The target is a fimbrial biogenesis chaperone from *Serratia marcescens*, possibly a single domain of it.

Target sequence: MLITVQNKIKLFYRPKTLSRDEAIDAYKKIHFSLKGKTLEAKNPSPFYVSFYSVSIDGKEVKEVDMIAPQSTKKWLLPQEAHGKEIKWQAINDYGGVTRAISAPL

Starting binder, an 85-residue minibinder: GNKPLELARIVAEIIRARLEARGARVLRIEATRVGGYAEIRWIYSTSRKPPKIDPKRALVVPVELDDGSAEPLPSLANLLATLDQ

Modelled complex:
């Protein structure tokens, strides 16, 4: 049986002056804040962070996809969120999923 | 420079070659620049069970190749191993 498959990947340019060891912990440095329906993330690191999962008080936030180096990014959530804790995982250099980390909102 | 797109074109050709080596017919493969990074999209037909690439987990993150050589990255190596299944 013949089937058609579609795939997509992102490819980030990373200067060789940036170490792979430092990349491992970059996702941990993301600072999230929440105002009404707007979720904001600040990435102080020089690395792209691509998110595997993000949840607020255990409820998945599907809109959060990735954030560029040394940047701020905002996502408009479908409903107002009032959670006190955000939990997230990122995609690591191996294409795998990092350990989850939590922070207060 | 447009280094993300240049690298993406190299990776796209590698993906094409690996799929074709397994008997797949590559219908389309495109590398496009998206701001400071690139995306690679590919569509192929096959009679084999396709490897499962989780859209959330299939991310290639290259290290800069200053001397023009293609040095494998862990995420690329894992992608290619998946495609070879």
């Amino acid at each position: 049986m013949l089937i058609t498959v579609q795939n997509k990947i992102k490819l980030f340019y990373r200067p060789k002056t940036l170490s792979r060891d430092e990349a491992i912990d970059a996702y941990k440095k993301i600072h999230f804040s929440l105002k009404g329906k707007t979720l904001e993330a600040k990435n102080p690191s020089p690395f792209y962070v691509s998110f595997y999962s993000v949840s607020i008080d255990g409820k998945e936030v599907k809109e959060v996809d990735m954030i560029a180096p040394q940047s701020t990014k905002k996502w408009l959530l479908p409903q107002e969120a009032h959670g006190k804790e955000i939990k997230w995982q990122a995609i690591n250099d191996y294409g795998g999923v990092t350990r989850a980390i939590s922070a207060p909102l | 420079g447009n280094k993300p797109l240049e690298l993406a074109r190299i990776v796209a050709e590698i993906i094409r070659a690996r799929l074709e080596a397994r008997g797949a017919r590559v219908l389309r493969i495109e590398a496009t620049r998206v701001g400071g990074y690139a995306e690679i999209r590919w569509i192929y037909s096959t009679s084999r069970k396709p490897p499962k690439i989780d859209p959330k987990r299939a991310l290639v993150v290259p290290v800069e190749l200053d001397d023009g050589s293609a040095e494998p990255l862990p995420s690329l190596a894992n992608l290619l191993a998946t495609l070879d299944q």

All structures here are computer models, and whether each change helps or harms binding was likewise computed, with no measurement to confirm it.

## Mutant 1: L59A/P62F

This mutant was made from the starting design. L59A/P62F is predicted to stabilize the complex, so both edits were carried forward. The two positions lie on the binder's third strand. P62 had packed on the target's L11; F62 kept that contact and added backbone hydrogen bonds with the target's F12 and R14. Proline has no backbone N–H to offer, which may be why the bonds appeared only after its removal. A59 kept L59's contact with F12 but lost those with K10 and I91, so the gain more likely came from position 62, though the edits were not separated.

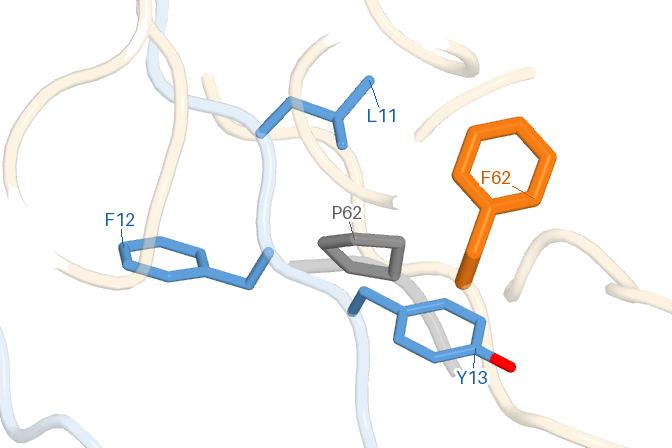
P62F in close-up, with the old side chain in gray, the new one in orange and the target's L11, F12 and Y13 in blue. The close-ups each come from a single predicted structure, whose polar contacts are dashed; only those that persist from model to model count as bonds in the text.

## Mutant 2: I40F/A58L

I40F, in the middle of the second strand, and A58L, in the loop before the third, are together predicted to destabilize the complex strongly. Neither was kept. The contacts do not show why: F40 still paired with the backbone of the target's I9 and packed against it, while L58 stayed at the edge of I9 and K10, as A58 had. Both new side chains are larger, so crowding is a possible cause, but only an inference.

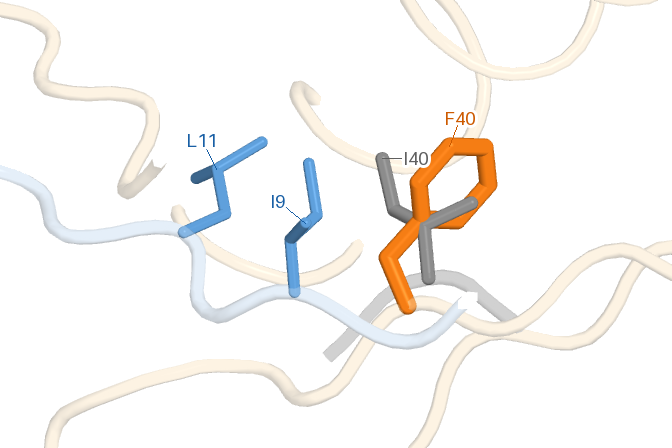
I40F in close-up, with the target's I9 and L11.

## Mutant 3: G36Y/I53Q

G36Y/I53Q is predicted to destabilize the complex, and the best design so far stayed as it was. G36, in the loop leading into the second strand, had made a backbone hydrogen bond to the target's Y48; Y36 only grazed that residue. I53, in the loop after the strand, had packed on the target's N7, and Q53 largely lost the contact. Elsewhere, the binder's D54 gained a hydrogen bond to Y52 and its K56 a salt bridge with E60, evidently not enough to compensate. A bulky side chain in place of glycine may have been hard to accommodate.

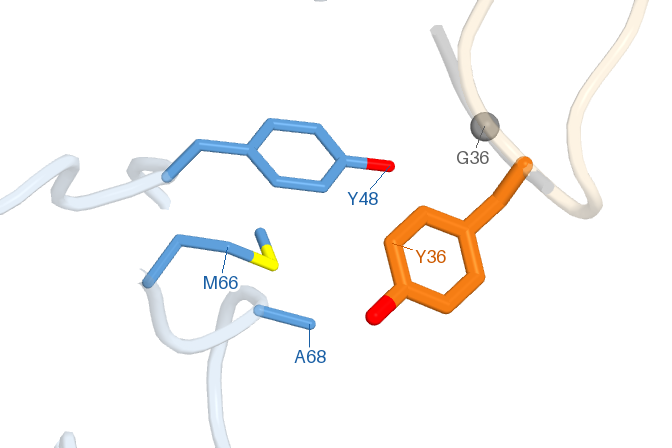
G36Y in close-up, with the target's Y48, M66 and A68.

## Mutant 4: P50K/V63R

P50K/V63R is predicted to stabilize the complex, and both edits joined the best design so far. Their own contacts do not explain this. P50, in the loop after the second strand, had packed on the target's I3 and V5, and K50 kept only V5. V63, on the third strand, had packed on R14, whereas R63 sat loosely near Y13, R14 and R20. Attraction between charges is an unlikely reason at position 63, since R14 and R20 are positive too. The clearest gain lay elsewhere: the binder's K56 formed a salt bridge with the target's E60.

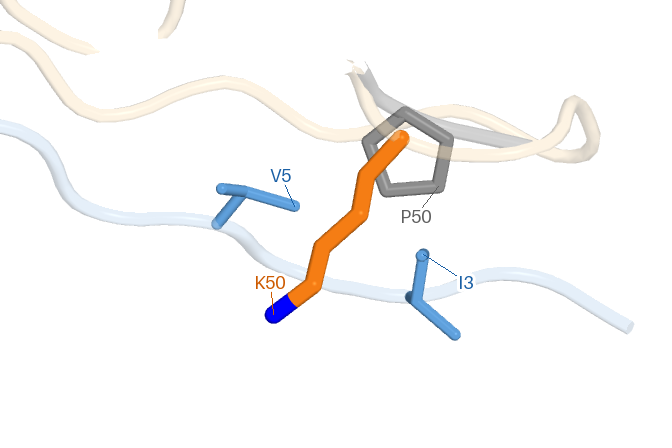
P50K in close-up, with the target's I3 and V5.

## Mutant 5: R57L/L65Y

R57L, in the loop before the third strand, and L65Y, at that strand's end, are together predicted to destabilize the complex by a wide margin. They were dropped. L57 kept R57's packing on the target's Y52 and I91 and even added G95 and G96, so lost contact at this site is not the answer. What did go was arginine's positive charge, which can interact favorably with an aromatic ring such as Y52; that is a possible reason. Y65 stayed at the margin of K16, as L65 had.

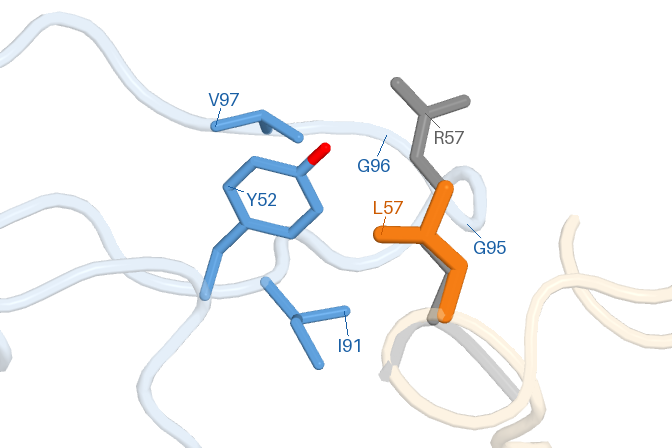
R57L in close-up, with the target's Y52, I91, G95, G96 and V97.

## Mutant 6: Y44W/E64D

Y44W/E64D is predicted to destabilize the complex, and neither edit was retained. W44, on the second strand, matched Y44's backbone pairing with the target's V5 and its packing there, and gained a hydrogen bond to N7. D64, on the third strand, kept E64's packing on Y13, P15 and K16 and its pairing with R14. It gained a hydrogen bond to Y13 but lost the one to the backbone of K16. Aspartate is shorter than glutamate, which may account for that loss, though the edits' effects cannot be told apart.

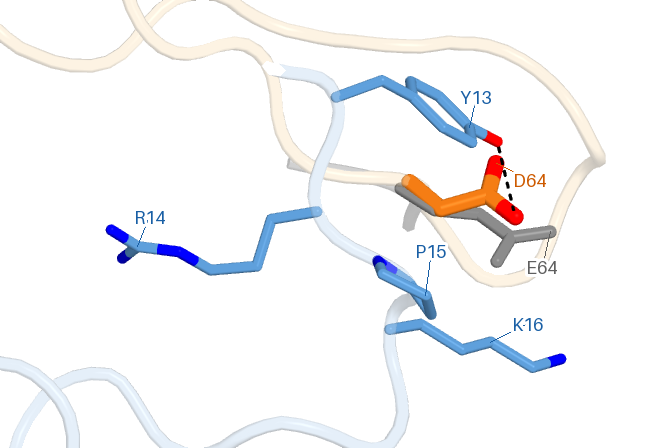
E64D in close-up, with the target's Y13, R14, P15 and K16.

## Mutant 7: L27A/R48E

L27A/R48E is predicted to leave the stability of the complex about the same, and the best design so far was not changed. L27, on the first strand, had only brushed the target's T4, and A27 had no lasting contact. Position 48, in the loop after the second strand, stayed on the fringe of I3 whether it held arginine or glutamate. With so little contact to lose, even a reversal of charge probably mattered little here.

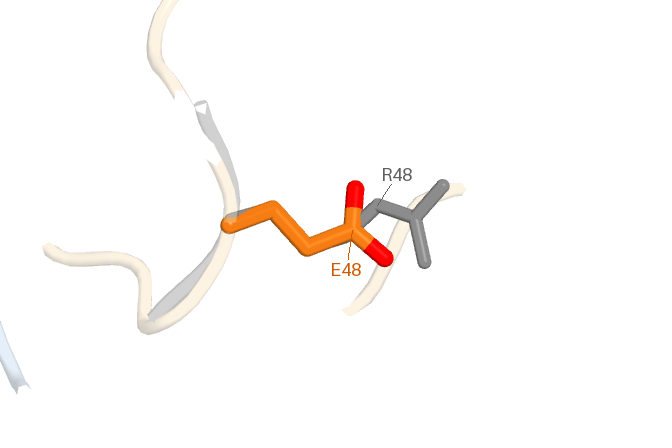
R48E in close-up, with no target residue near enough to be drawn.

## Mutant 8: P4I/Y44T

For P4I/Y44T, no real change in stability is predicted, and the edits were not carried forward. On the first helix, I4 kept P4's packing on the target's Y13 and added L11 and F12. On the second strand, T44 held the backbone pairing with V5 but lost the tyrosine's packing on it, as expected of a smaller side chain. The binder's W42 also lost its hydrogen bond to N7. Gains near the helix and losses along the strand may have offset each other.

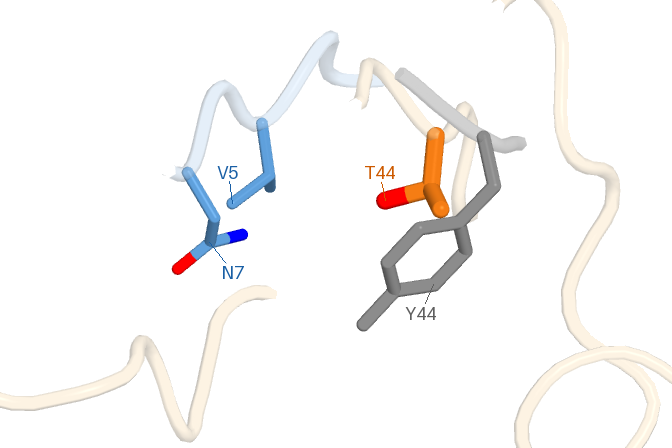
Y44T in close-up, with the target's V5 and N7.

## Mutant 9: Y37T/S45V

Y37T and S45V, near opposite ends of the second strand, are together predicted to destabilize the complex, so they were set aside. Y37 had packed on four target residues, K10, F12, Y48 and M66; T37 reached only F12 and Y48. V45 packed on L2 just as S45 had. The likelier cause is therefore the loss of the broad aromatic side chain at 37, although the binder's K56 also lost its hydrogen bond to the backbone of Y52.

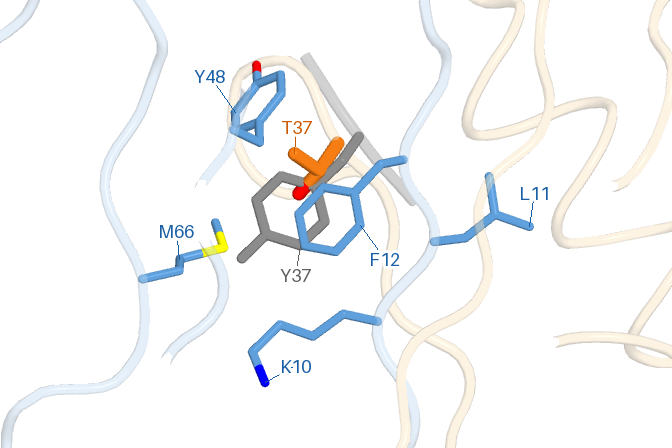
Y37T in close-up, with the target's K10, L11, F12, Y48 and M66.

## Mutant 10: G36A/A59Y

G36A/A59Y is predicted to destabilize the complex severely, and the best design so far stood. A36 lost the backbone hydrogen bond that G36 had made to the target's Y48. Y59, by contrast, gained a good deal: packing on K10, F12 and I91, and hydrogen bonds to the backbone of I91 and N92. More contact did not mean a better prediction. Tyrosine may simply be too large for this place on the third strand, but the contacts alone do not prove it.

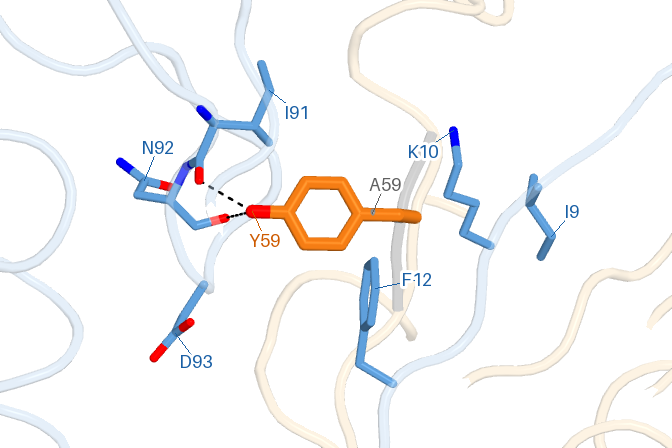
A59Y in close-up, with the target's I9, K10, F12, I91, N92 and D93.

## Mutant 11: K56E/E64L

K56E/E64L is predicted to destabilize the complex greatly, and both edits were discarded. K56, in the loop before the third strand, had packed on the target's Y52, bonded to its backbone and formed a salt bridge with E60. E56 kept none of this, plausibly because two negative charges repel. L64 still packed on Y13 and paired with the target's backbone, but lost its packing on P15 and K16 and the side-chain hydrogen bond to the backbone of K16. Either loss could have contributed.

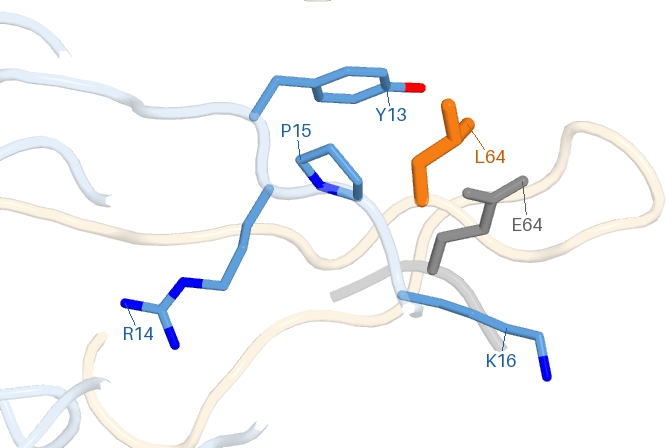
E64L in close-up, with the target's Y13, R14, P15 and K16.

## Mutant 12: A38G/A58D

A38G/A58D is predicted to be strongly destabilizing to the complex, and neither edit was kept. G38, on the second strand, held the same backbone pairing with the target's L11 as A38. The change was at 58, where A58 had packed on I9 and paired with the backbone of K10; D58 did neither firmly. A charged side chain is a poor match for greasy I9, which may be part of the reason. The salt bridge between the binder's K56 and the target's E60 was lost as well.

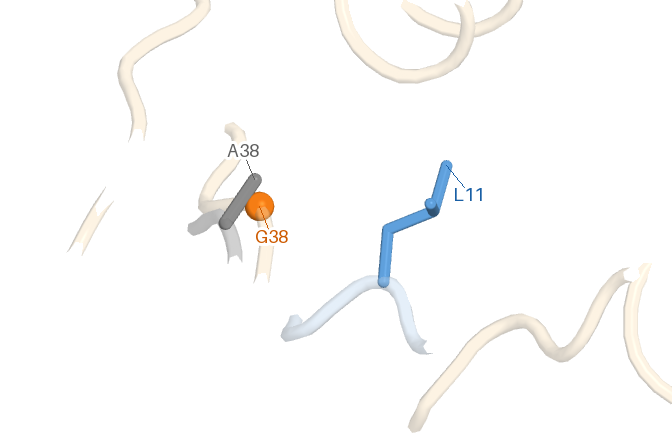
A38G in close-up, with the target's L11.

## Mutant 13: K3V/A8L

K3V and A8L, both on the first helix, are together predicted to destabilize the complex, and were not carried forward. The contacts offer no explanation. V3 kept K3's packing on the target's Y13 and added L11, L8 stayed at the margin of L11 as A8 had, and several contacts were gained elsewhere. Greasier side chains on this helix touched more of the target without improving the prediction.

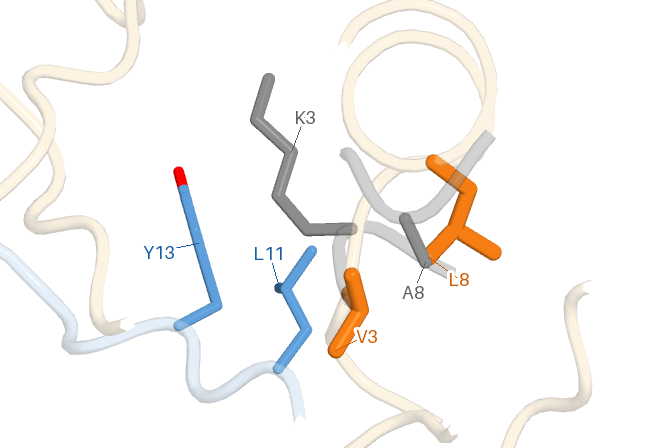
K3V and A8L in close-up, with the target's L11 and Y13.

## Mutant 14: S47R/R48K

S47R/R48K is predicted to make little difference to the stability of the complex, so the best design so far was left alone. Both positions are in the loop after the second strand. R47 packed on the target's L2, where S47 had only skimmed M1 and L2. K48 stayed at the edge of I3 like R48, with the same positive charge. The added contact was probably too peripheral to count for much.

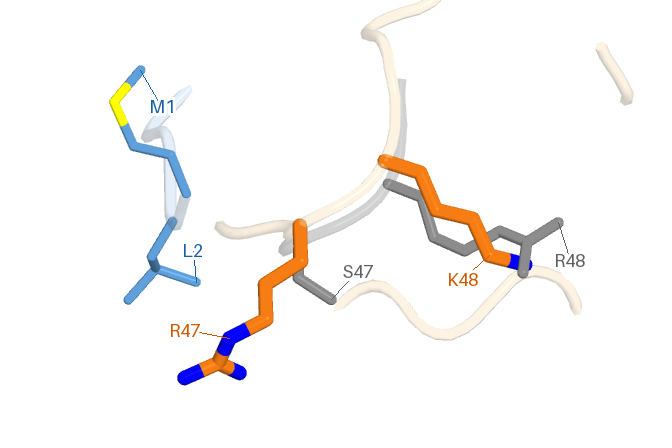
S47R and R48K in close-up, with the target's M1 and L2.

## Mutant 15: S45P/F62P

S45P/F62P is predicted to destabilize the complex heavily, and was rejected. P45, on the second strand, still packed on the target's L2. P62, on the third, lost F62's packing on L11 and its backbone hydrogen bonds with F12 and R14, as might be expected of a residue without a backbone N–H. The damage spread: the binder's W42 lost its hydrogen bond to N7, and its T46 lost its packing on I3. P45 may share the blame.

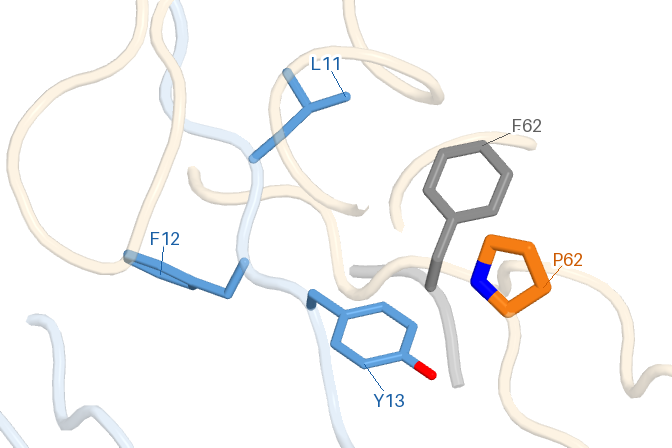
F62P in close-up, with the target's L11, F12 and Y13.

## Mutant 16: I40V/A59L

I40V/A59L is predicted to stabilize the complex, and both edits entered the best design so far. V40 kept I40's backbone pairing with the target's I9 and its packing there, despite being slightly smaller. L59, which restored the starting residue, packed firmly on F12 and I91, where A59 had made only loose contact. Filling that greasy spot is a reasonable explanation, but the share due to V40 is unknown. The backbone hydrogen bond from G36 to Y48 was lost without spoiling the result.

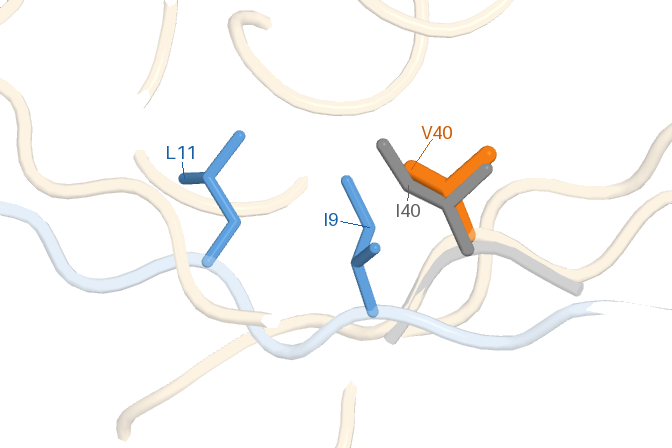
I40V in close-up, with the target's I9 and L11.

## Mutant 17: K56V/P74L

K56V/P74L is predicted to destabilize the complex, and the best design so far was kept. V56 still packed on the target's Y52, but gave up K56's hydrogen bond to that residue's backbone and its salt bridge with E60, neither of which an uncharged, nonpolar side chain can make. L74, at the start of the second helix, packed on Y94 just as P74 had. The loss at 56 is thus the likelier cause.

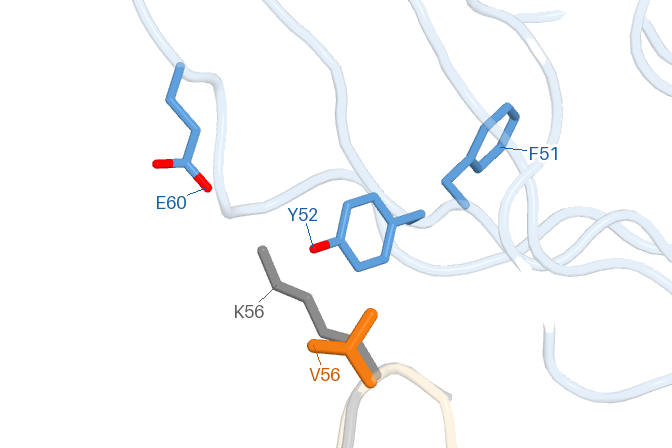
K56V in close-up, with the target's F51, Y52 and E60.

## What this target wants from a binder

The best design overall is the one set by I40V/A59L. It differs from the start by I40V, P50K, P62F and V63R, with L59 lost and then restored, and is predicted to form a much more stable complex.

Final binder: GNKPLELARIVAEIIRARLEARGARVLRIEATRVGGYAEVRWIYSTSRKKPKIDPKRALVVFRELDDGSAEPLPSLANLLATLDQ

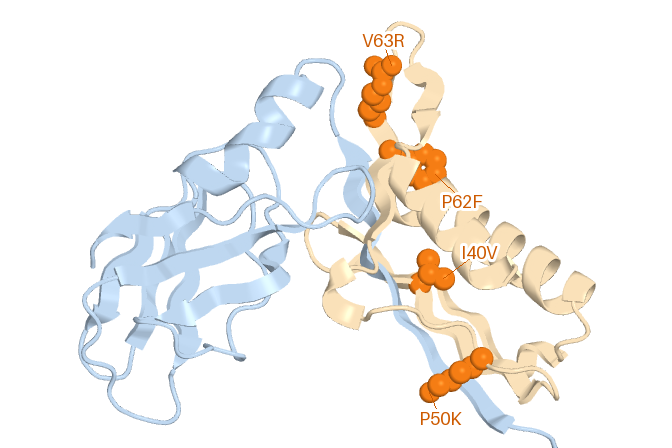
The whole final complex, with the target in pale blue, the binder in pale orange and the side chains that differ from the start as orange spheres.

The predictions favor a binder whose second and third strands pair with the target's backbone, from I3 to L11 and from K10 to K16. Position 62 should not be proline: phenylalanine there packed on L11 and allowed pairing with F12 and R14. Position 40 calls for a medium-sized greasy residue facing I9, with valine or isoleucine favored over phenylalanine. At 59, leucine suits F12 and I91; alanine contacts them less, and tyrosine came with a poor result. Position 37 favors a broad aromatic side chain over K10, F12, Y48 and M66.

Charge matters in particular places. Lysine at 56 answers E60, and both glutamate and valine fared worse. Glutamate at 64 seems preferable to aspartate or leucine, and arginine at 57 to leucine, though those edits were always tested with others. Small, uncharged alanine looks best at 58, and glycine at 36, with the same caution.

The loop at 47 and 48 is forgiving, so it offers little to gain. What to avoid is proline within the pairing strands, negative charge near E60, and bulk added merely to gain contacts, since several mutants touched more of the target and were still predicted to bind less well.